# A minibinder against a HicB-like antitoxin

The starting design was a 63-residue minibinder with strands and a helix, and it had no reliably predicted position on its target, a HicB-like antitoxin domain-containing protein from Paenibacillus. All structures and binding outcomes here were computed by a model, not measured.

Target sequence: MKNELEMLVMFEEDRAEQNVTAYIPYLKLGAHGDTIEEARINAMDLVEIEIENGCLKDVGIQDDARIEILHINSVQLAVMFENEMESVEVTAYIPALRLGVRGNTTEEARALAIELVRIELTKQKAELTEGKVVFDKLRVLTPQ

Starting binder: GPKSVTVYMVFKGRKVTARVYDNETGELLKVFPDLSYDEARKRAREFVEENDLKLKGFRLDFE

Co-folded model of the target and the binder:
Amino acid sequence: MKNELEMLVMFEEDRAEQNVTAYIPYLKLGAHGDTIEEARINAMDLVEIEIENGCLKDVGIQDDARIEILHINSVQLAVMFENEMESVEVTAYIPALRLGVRGNTTEEARALAIELVRIELTKQKAELTEGKVVFDKLRVLTPQ
Amino acid sequence: GPKSVTVYMVFKGRKVTARVYDNETGELLKVFPDLSYDEARKRAREFVEENDLKLKGFRLDFE
Repeated sequence: MKNELEMLVMFEEDRAEQNVTAYIPYLKLGAHGDTIEEARINAMDLVEIEIENGCLKDVGIQDDARIEILHINSVQLAVMFENEMESVEVTAYIPALRLGVRGNTTEEARALAIELVRIELTKQKAELTEGKVVFDKLRVLTPQ
Repeated sequence: GPKSVTVYMVFKGRKVTARVYDNETGELLKVFPDLSYDEARKRAREFVEENDLKLKGFRLDFE
């Protein structure tokens, strides 16, 4: 009997180096590649290693990564929230600004993120990353 | 084989400190403090390449 695991992955392009990162919130770990496909393959390898080592169970698998769209000053920005593994704290990452914060709750992290985004948007018309951010799914076969 | 490392990208707002750790010993090998994300990423990658390290992966961390 085969099992297939689906995981959220966030791809980010590095404009300066034309490299791609693939970050997997479920593992709190990411990989690099020269293209999206290479980054995806390398991320798949990370997942397979973690499954083989049983580390997914040890990571306390949390299906808590959450994507929201923030609307601030007529700009729409994706934010990825994650729960910390061993606390009630929540992190918020906004890829378009390469901006991250931590709060004691999702509401606090969101409020802190919004505050910082407003500051950044007033500082000379914040330069949003022209590179793409793509949220996608990785599908990985699990051993029986 | 090459020494295995993990890179922690530690955010404080838009400033990032990259920390490179030896996966076997837990030793902090290098720090690139208070850079933009793109610059911290570049510096960490260059360090990994210049020292023939095996990058296991990177982590995002937040202050």

Each variant was built on the running best and compared with it. Mutations always refer to the binder.

## The first and fourth strands

Phe11Tyr added a hydroxyl to a first-strand ring that had no dependable contacts. It was predicted to impair binding. The variant also lacked a defined pose, so contacts offered no explanation.

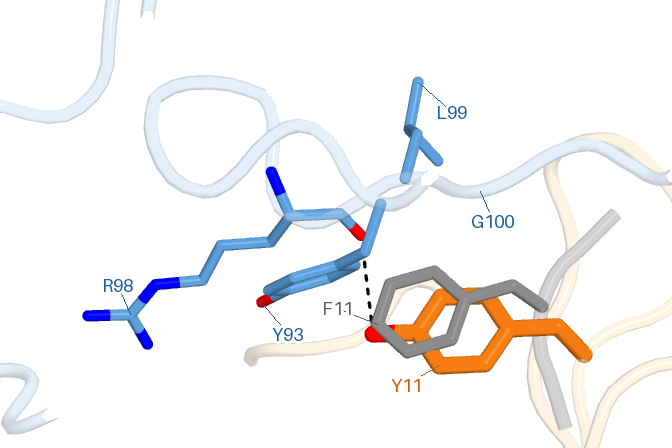
Phe11Tyr with target Tyr93, Arg98, Leu99 and Gly100, showing the old side chain in gray, the new one in orange and target residues in blue. Only one of the repeated predictions is pictured each time, with dashes for its possible hydrogen bonds; the text follows the consensus of the predictions, so the two can differ.

Phe11Val swapped the same ring for a small, branched side chain. The predicted effect was negative, and the binder's placement stayed uncertain.

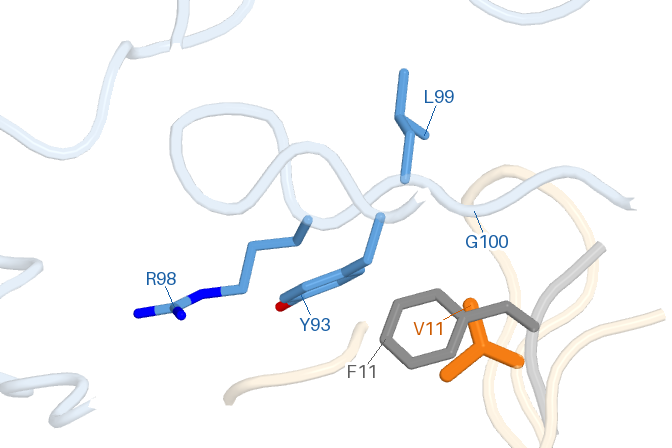
Phe11Val with target Tyr93, Arg98, Leu99 and Gly100.

Phe11Glu/Tyr37Arg/Phe58Tyr altered aromatics in the first strand, helix and fourth strand, none with established partners. This variant underperformed in silico. No trustworthy pose emerged to show whether the new charges mattered.

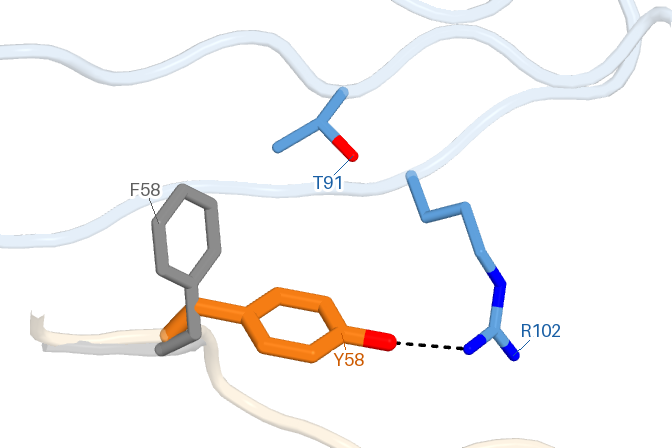
Phe58Tyr with target Thr91 and Arg102, the old binder laid onto the new pose.

Phe11Ile/Phe58Met/Glu63Arg replaced two rings and reversed the terminal residue's charge, again with no known contacts. It was predicted to impair binding. The pose remained unresolved, and the starting design stayed the running best.

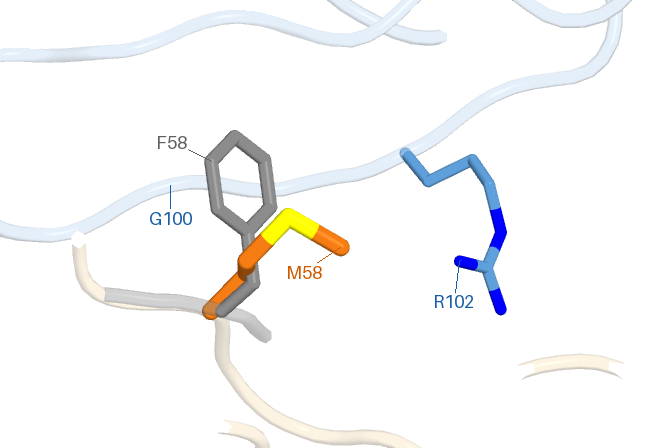
Phe58Met with target Gly100 and Arg102, the old binder laid onto the new pose.

## The helix and its neighbors

Lys42Arg exchanged one positive side chain for another at a helix position with no assigned partner. The variant outperformed the start in silico and became the running best. The binder now had a defined pose, although Arg42 itself held no consistent contact. Its effect may have been indirect.

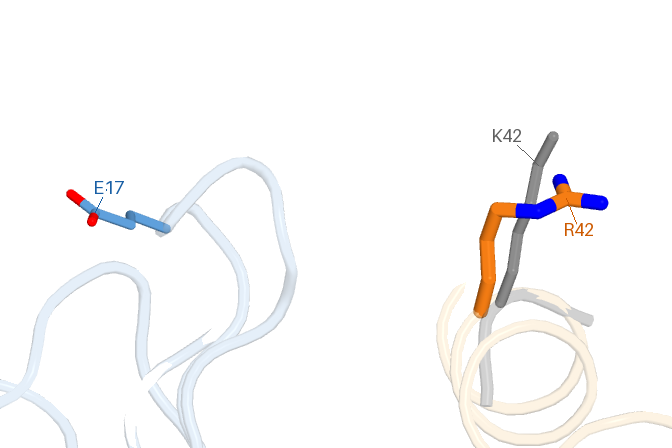
Lys42Arg with target Glu17.

Phe11Met/Tyr37Trp/Phe58His changed three interface rings. Phe11 had rested on target Tyr93, Arg98, Leu99 and Gly100, and Tyr37 on target Arg98. Phe58 had lain against target Thr21, Tyr23, Gly30 and Ala31, with a backbone hydrogen bond to Gly30. The predicted effect was negative. The pose became uncertain again, perhaps because several packing surfaces were reshaped together.

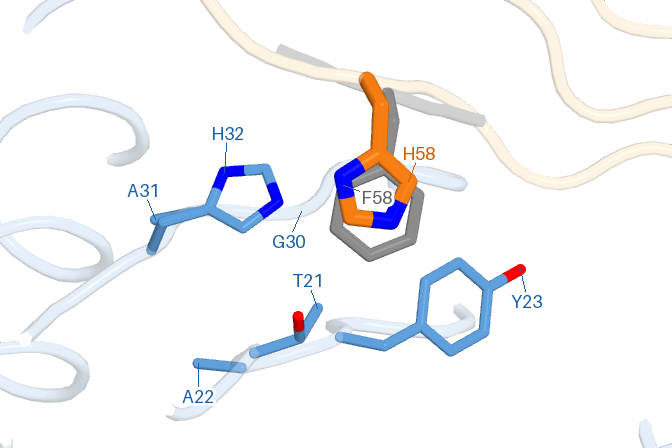
Phe58His with target Thr21, Tyr23, Gly30, Ala31 and His32.

Arg14Ile/Arg41Met/Phe58Tyr removed two charges and added a hydroxyl to the ring over target Gly30. Loop residue Arg14 had packed against target Leu99, formed a salt bridge with Glu120 and hydrogen-bonded to the Leu97 backbone. Arg41 had hydrogen-bonded to target Asn19 and Thr21. The variant was predicted to improve binding greatly and became the running best. Ile14 retained packing on target Leu99 and Glu120, Met41 only grazed Thr21, and Tyr58 added a hydrogen bond to Thr21. Burying arginine costs favorable interactions with water, which its hydrogen bonds may not have repaid, but no mutation could be credited alone.

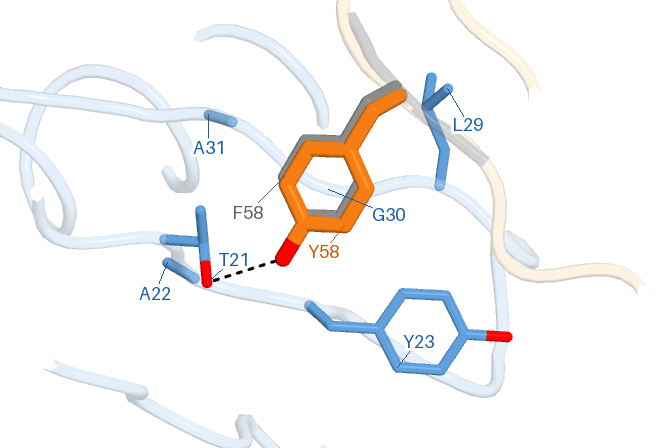
Phe58Tyr with target Thr21, Tyr23, Leu29, Gly30 and Ala31.

Phe11Asn/Tyr37Leu/Arg45Gly replaced the two rings touching target Arg98 and removed a helix side chain hydrogen-bonded to target Asn19. It underperformed badly in silico, leaving no reliable pose. Polar asparagine probably suited the patch around target Leu99 poorly, and glycine may have destabilized the helix.

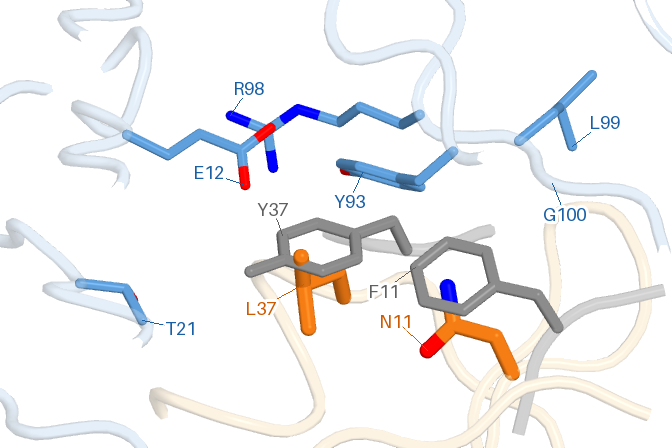
Phe11Asn/Tyr37Leu with target Thr21, Tyr93, Arg98, Leu99 and Gly100.

## Along the fourth strand

Met41Leu/Tyr58Glu/Arg59Leu altered the ring covering target Thr21, Tyr23, Gly30 and Ala31, plus two light contacts: Met41 with target Thr21 and Arg59 with target Lys28. The predicted effect was strongly negative. Leu41 had no lasting partner, Leu59 packed on target Lys28 and Leu29, and Glu58 kept only the backbone bond to Gly30. Losing the ring was a plausible cause, since glycine and alanine leave a flat surface that an aromatic covers well.

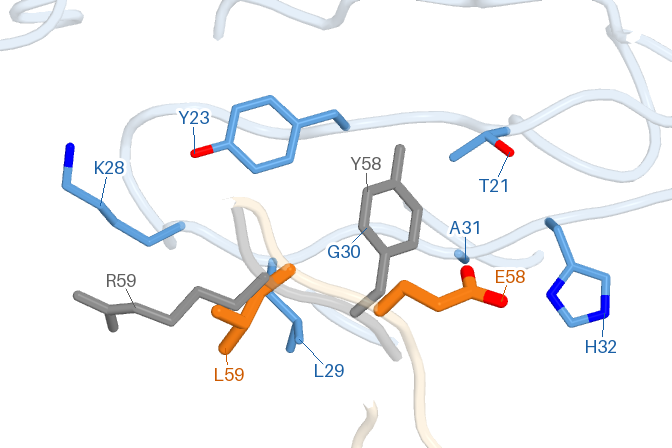
Tyr58Glu/Arg59Leu with target Thr21, Tyr23, Lys28, Leu29, Gly30, Ala31 and His32.

Arg59Tyr/Phe62Met/Glu63Met came next. Arg59 and Glu63 had brushed target Lys28 and Arg102, respectively, while Phe62 sat on target Thr91, Tyr93, Gly100 and Val101, its backbone hydrogen-bonded to Arg102. The variant was predicted to impair binding severely. Yet Tyr59 packed on target Lys28 and Leu29, Met62 kept the ring's partners, and Met63 still brushed Arg102. The contacts did not explain the decline.

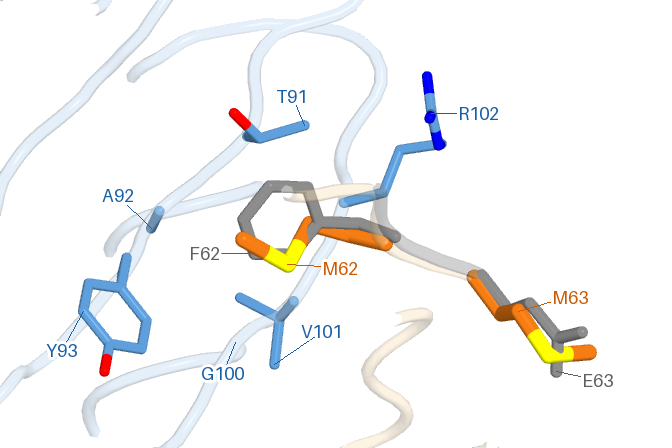
Phe62Met/Glu63Met with target Thr91, Tyr93, Gly100, Val101 and Arg102.

Gly57Gln/Asp61Asn/Phe62Leu changed that same ring, an aspartate without a steady partner, and a loop glycine skimming target Leu29 and Gly30. It underperformed by a wide margin in silico and lost its defined pose. Leucine may have covered less surface than the ring, or the loop may have needed glycine's flexibility.

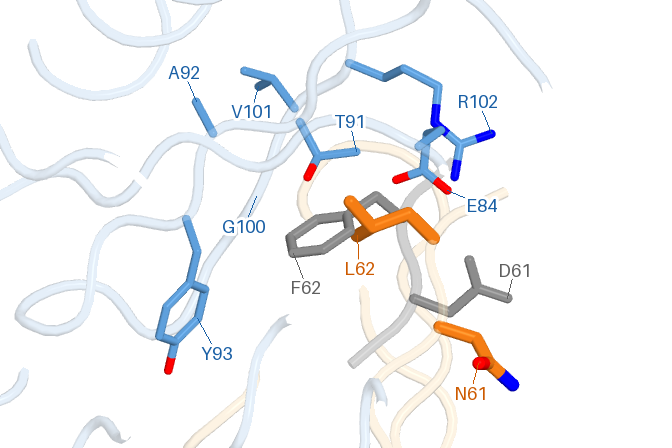
Asp61Asn/Phe62Leu with target Glu84, Thr91, Tyr93, Gly100, Val101 and Arg102.

Phe62Arg changed only the ring on target Thr91, Tyr93, Gly100 and Val101. The predicted effect was large and negative, and no dependable pose remained. A positive charge probably fit poorly on this uncharged patch beside target Arg102. Together with the methionine and leucine variants, this suggested a preference for an aromatic here.

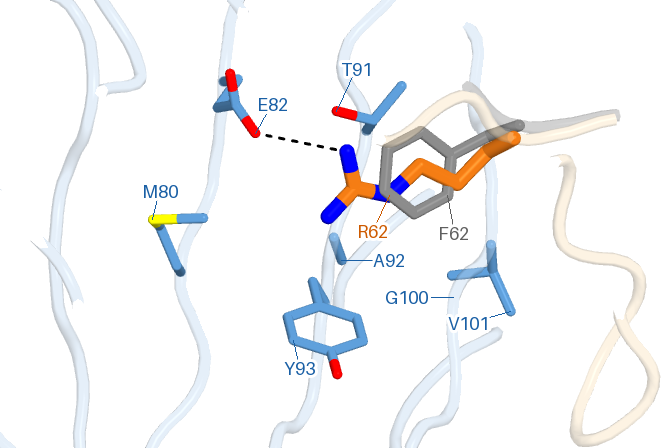
Phe62Arg with target Glu82, Thr91, Tyr93, Gly100 and Val101.

Tyr37Phe/Lys56Val/Phe62Arg repeated that substitution, removed the hydroxyl from the ring on target Arg98, and replaced a lysine lightly touching target Leu29, Leu46 and Glu50. It too was predicted to impair binding sharply, with no settled placement. Arg62 alone could have accounted for this, so little was learned about the other two mutations.

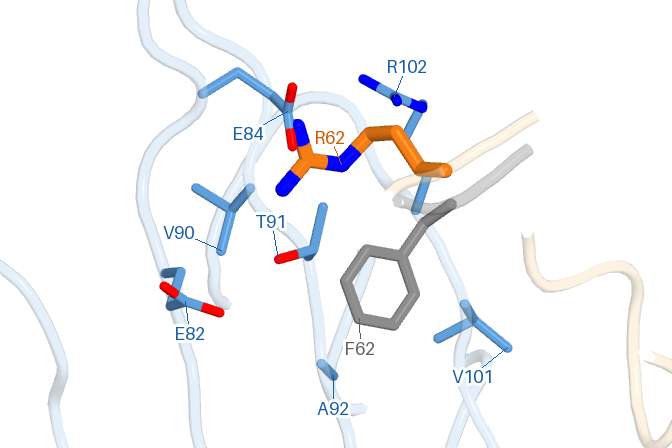
Phe62Arg with target Glu84, Thr91, Val101 and Arg102, the variant laid onto the earlier design's pose.

## Around target Arg98 and Leu99

Phe11Leu/Ile14Thr/Leu55Glu changed the ring on target Tyr93 and Arg98 through Gly100, the isoleucine on target Leu99 and Glu120, and a loop leucine against target His32. The predicted effect was positive, making this the running best. Leu11 and Thr14 kept their predecessors' partners, while Glu55 only grazed His32. Elsewhere, Met41 and Tyr58 gained packing on target His32, and Arg59 gained a hydrogen bond to the target Leu27 backbone. Hydrogen bonds from Arg45 to target Asn19 and from Tyr58 to target Thr21 disappeared, as did Phe62's packing on target Val101. The smaller side chains may have let the binder settle differently.

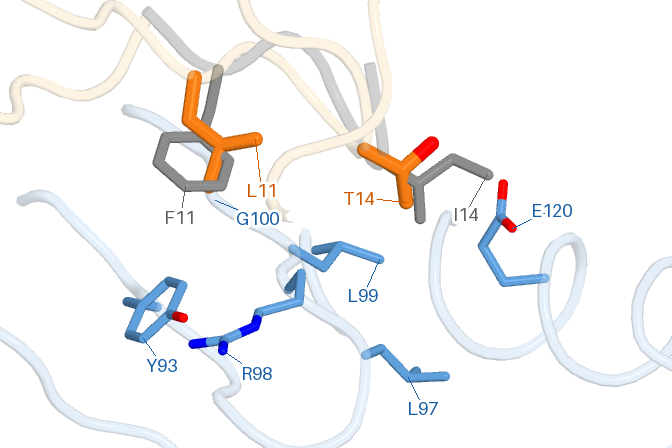
Phe11Leu/Ile14Thr with target Tyr93, Arg98, Leu99, Gly100 and Glu120.

Lys12Arg/Thr14Ile/Tyr37Lys altered a slight contact with target Gly100, the threonine on target Leu99 and Glu120, and the ring on target Arg98. The variant underperformed heavily in silico, without a reliable pose. Isoleucine had been tolerated at 14 before, so Lys37 was a likelier suspect: it traded ring packing for a like charge near target Arg98.

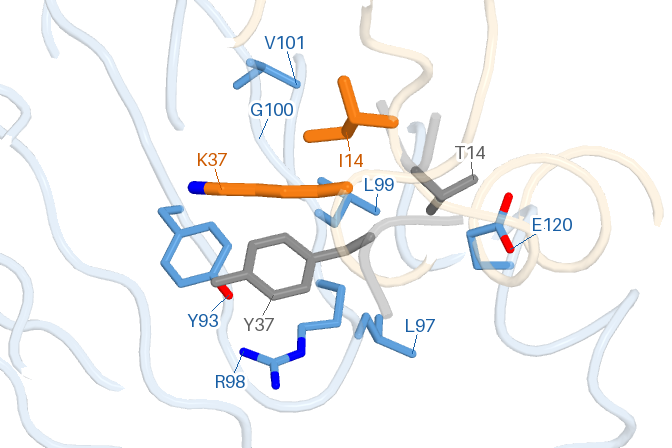
Thr14Ile/Tyr37Lys with target Tyr93, Arg98, Leu99 and Glu120, the variant laid onto the earlier design's pose.

Leu11Phe restored the original ring where leucine had packed on target Tyr93, Arg98, Leu99 and Gly100. It was predicted to impair binding greatly, and the pose became undefined. This isolated leucine's importance alongside Thr14 and Glu55. Because phenylalanine had packed here in earlier designs, the preference probably depended on the surrounding residues.

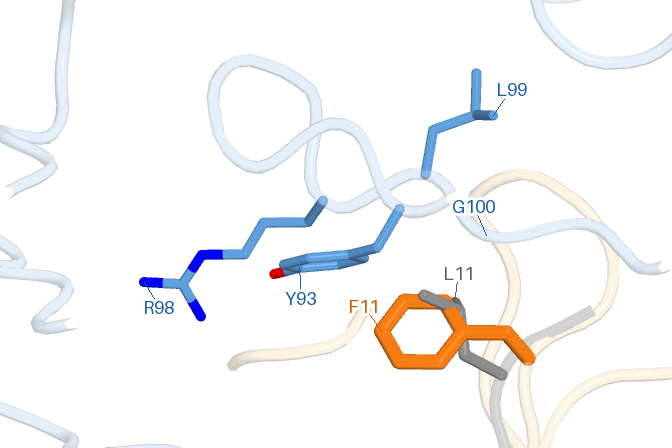
Leu11Phe with target Tyr93, Arg98, Leu99 and Gly100.

Asp38Tyr/Arg42Pro/Glu55Leu replaced an aspartate salt-bridged to target Arg98 and two residues in slight contact with target Glu17 and His32, respectively. The predicted effect was strongly negative, with no credible pose. Losing the charge pair could have contributed, as could proline, which cannot donate a helical backbone hydrogen bond.

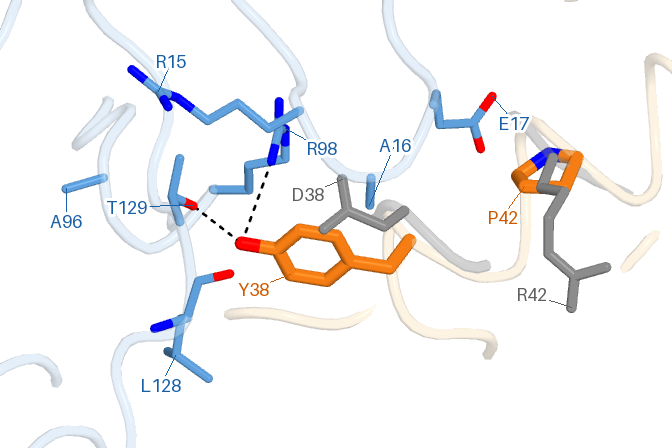
Asp38Tyr/Arg42Pro with target Arg15, Glu17, Ala96 and Arg98.

## What this target wants from a binder

The best design carried Phe11Leu/Arg14Thr/Arg41Met/Lys42Arg/Leu55Glu/Phe58Tyr. It far outperformed the start in silico and had a confidently modelled interface.

Final binder: GPKSVTVYMVLKGTKVTARVYDNETGELLKVFPDLSYDEAMRRAREFVEENDLKEKGYRLDFE

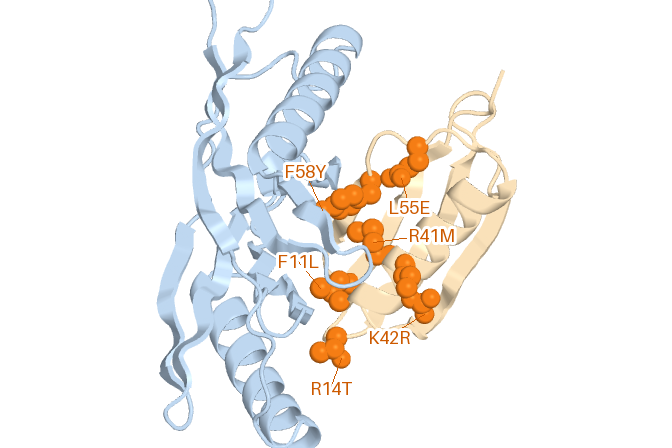
The whole final complex, with the target pale blue, the binder pale orange and side chains that differ from the start as orange spheres.

The predictions favored a fourth strand anchored by backbone hydrogen bonds, from Tyr58 to target Gly30, Leu60 to target Lys28 and Tyr23, and Phe62 to target Arg102. They favored aromatics at 58, covering target Thr21 and Gly30 through His32, and at 62, against target Tyr23, Thr91 and Tyr93. Between these rings, Arg59 paired with target Glu50, and Asp61 with target Lys28 and Arg102 despite the nearby like charge of target Glu84. Neither charged position was tested alone.

Around target Leu99, the predictions favored leucine at 11 and a compact, uncharged residue at 14, with the Gly13 backbone bonded to target Gly100. Tyr37 and Asp38 met target Arg98 with a ring and a negative charge, while Met41 and Arg45 met target His32. Arginine was preferred to lysine at 42 for reasons the contacts left unclear.

The clearest things to avoid, according to the predictions, were arginine at 62 and phenylalanine at 11 in the final setting. Combined mutations also cautioned against glutamate at 58, positive charge at 37, and glycine or proline within the helix.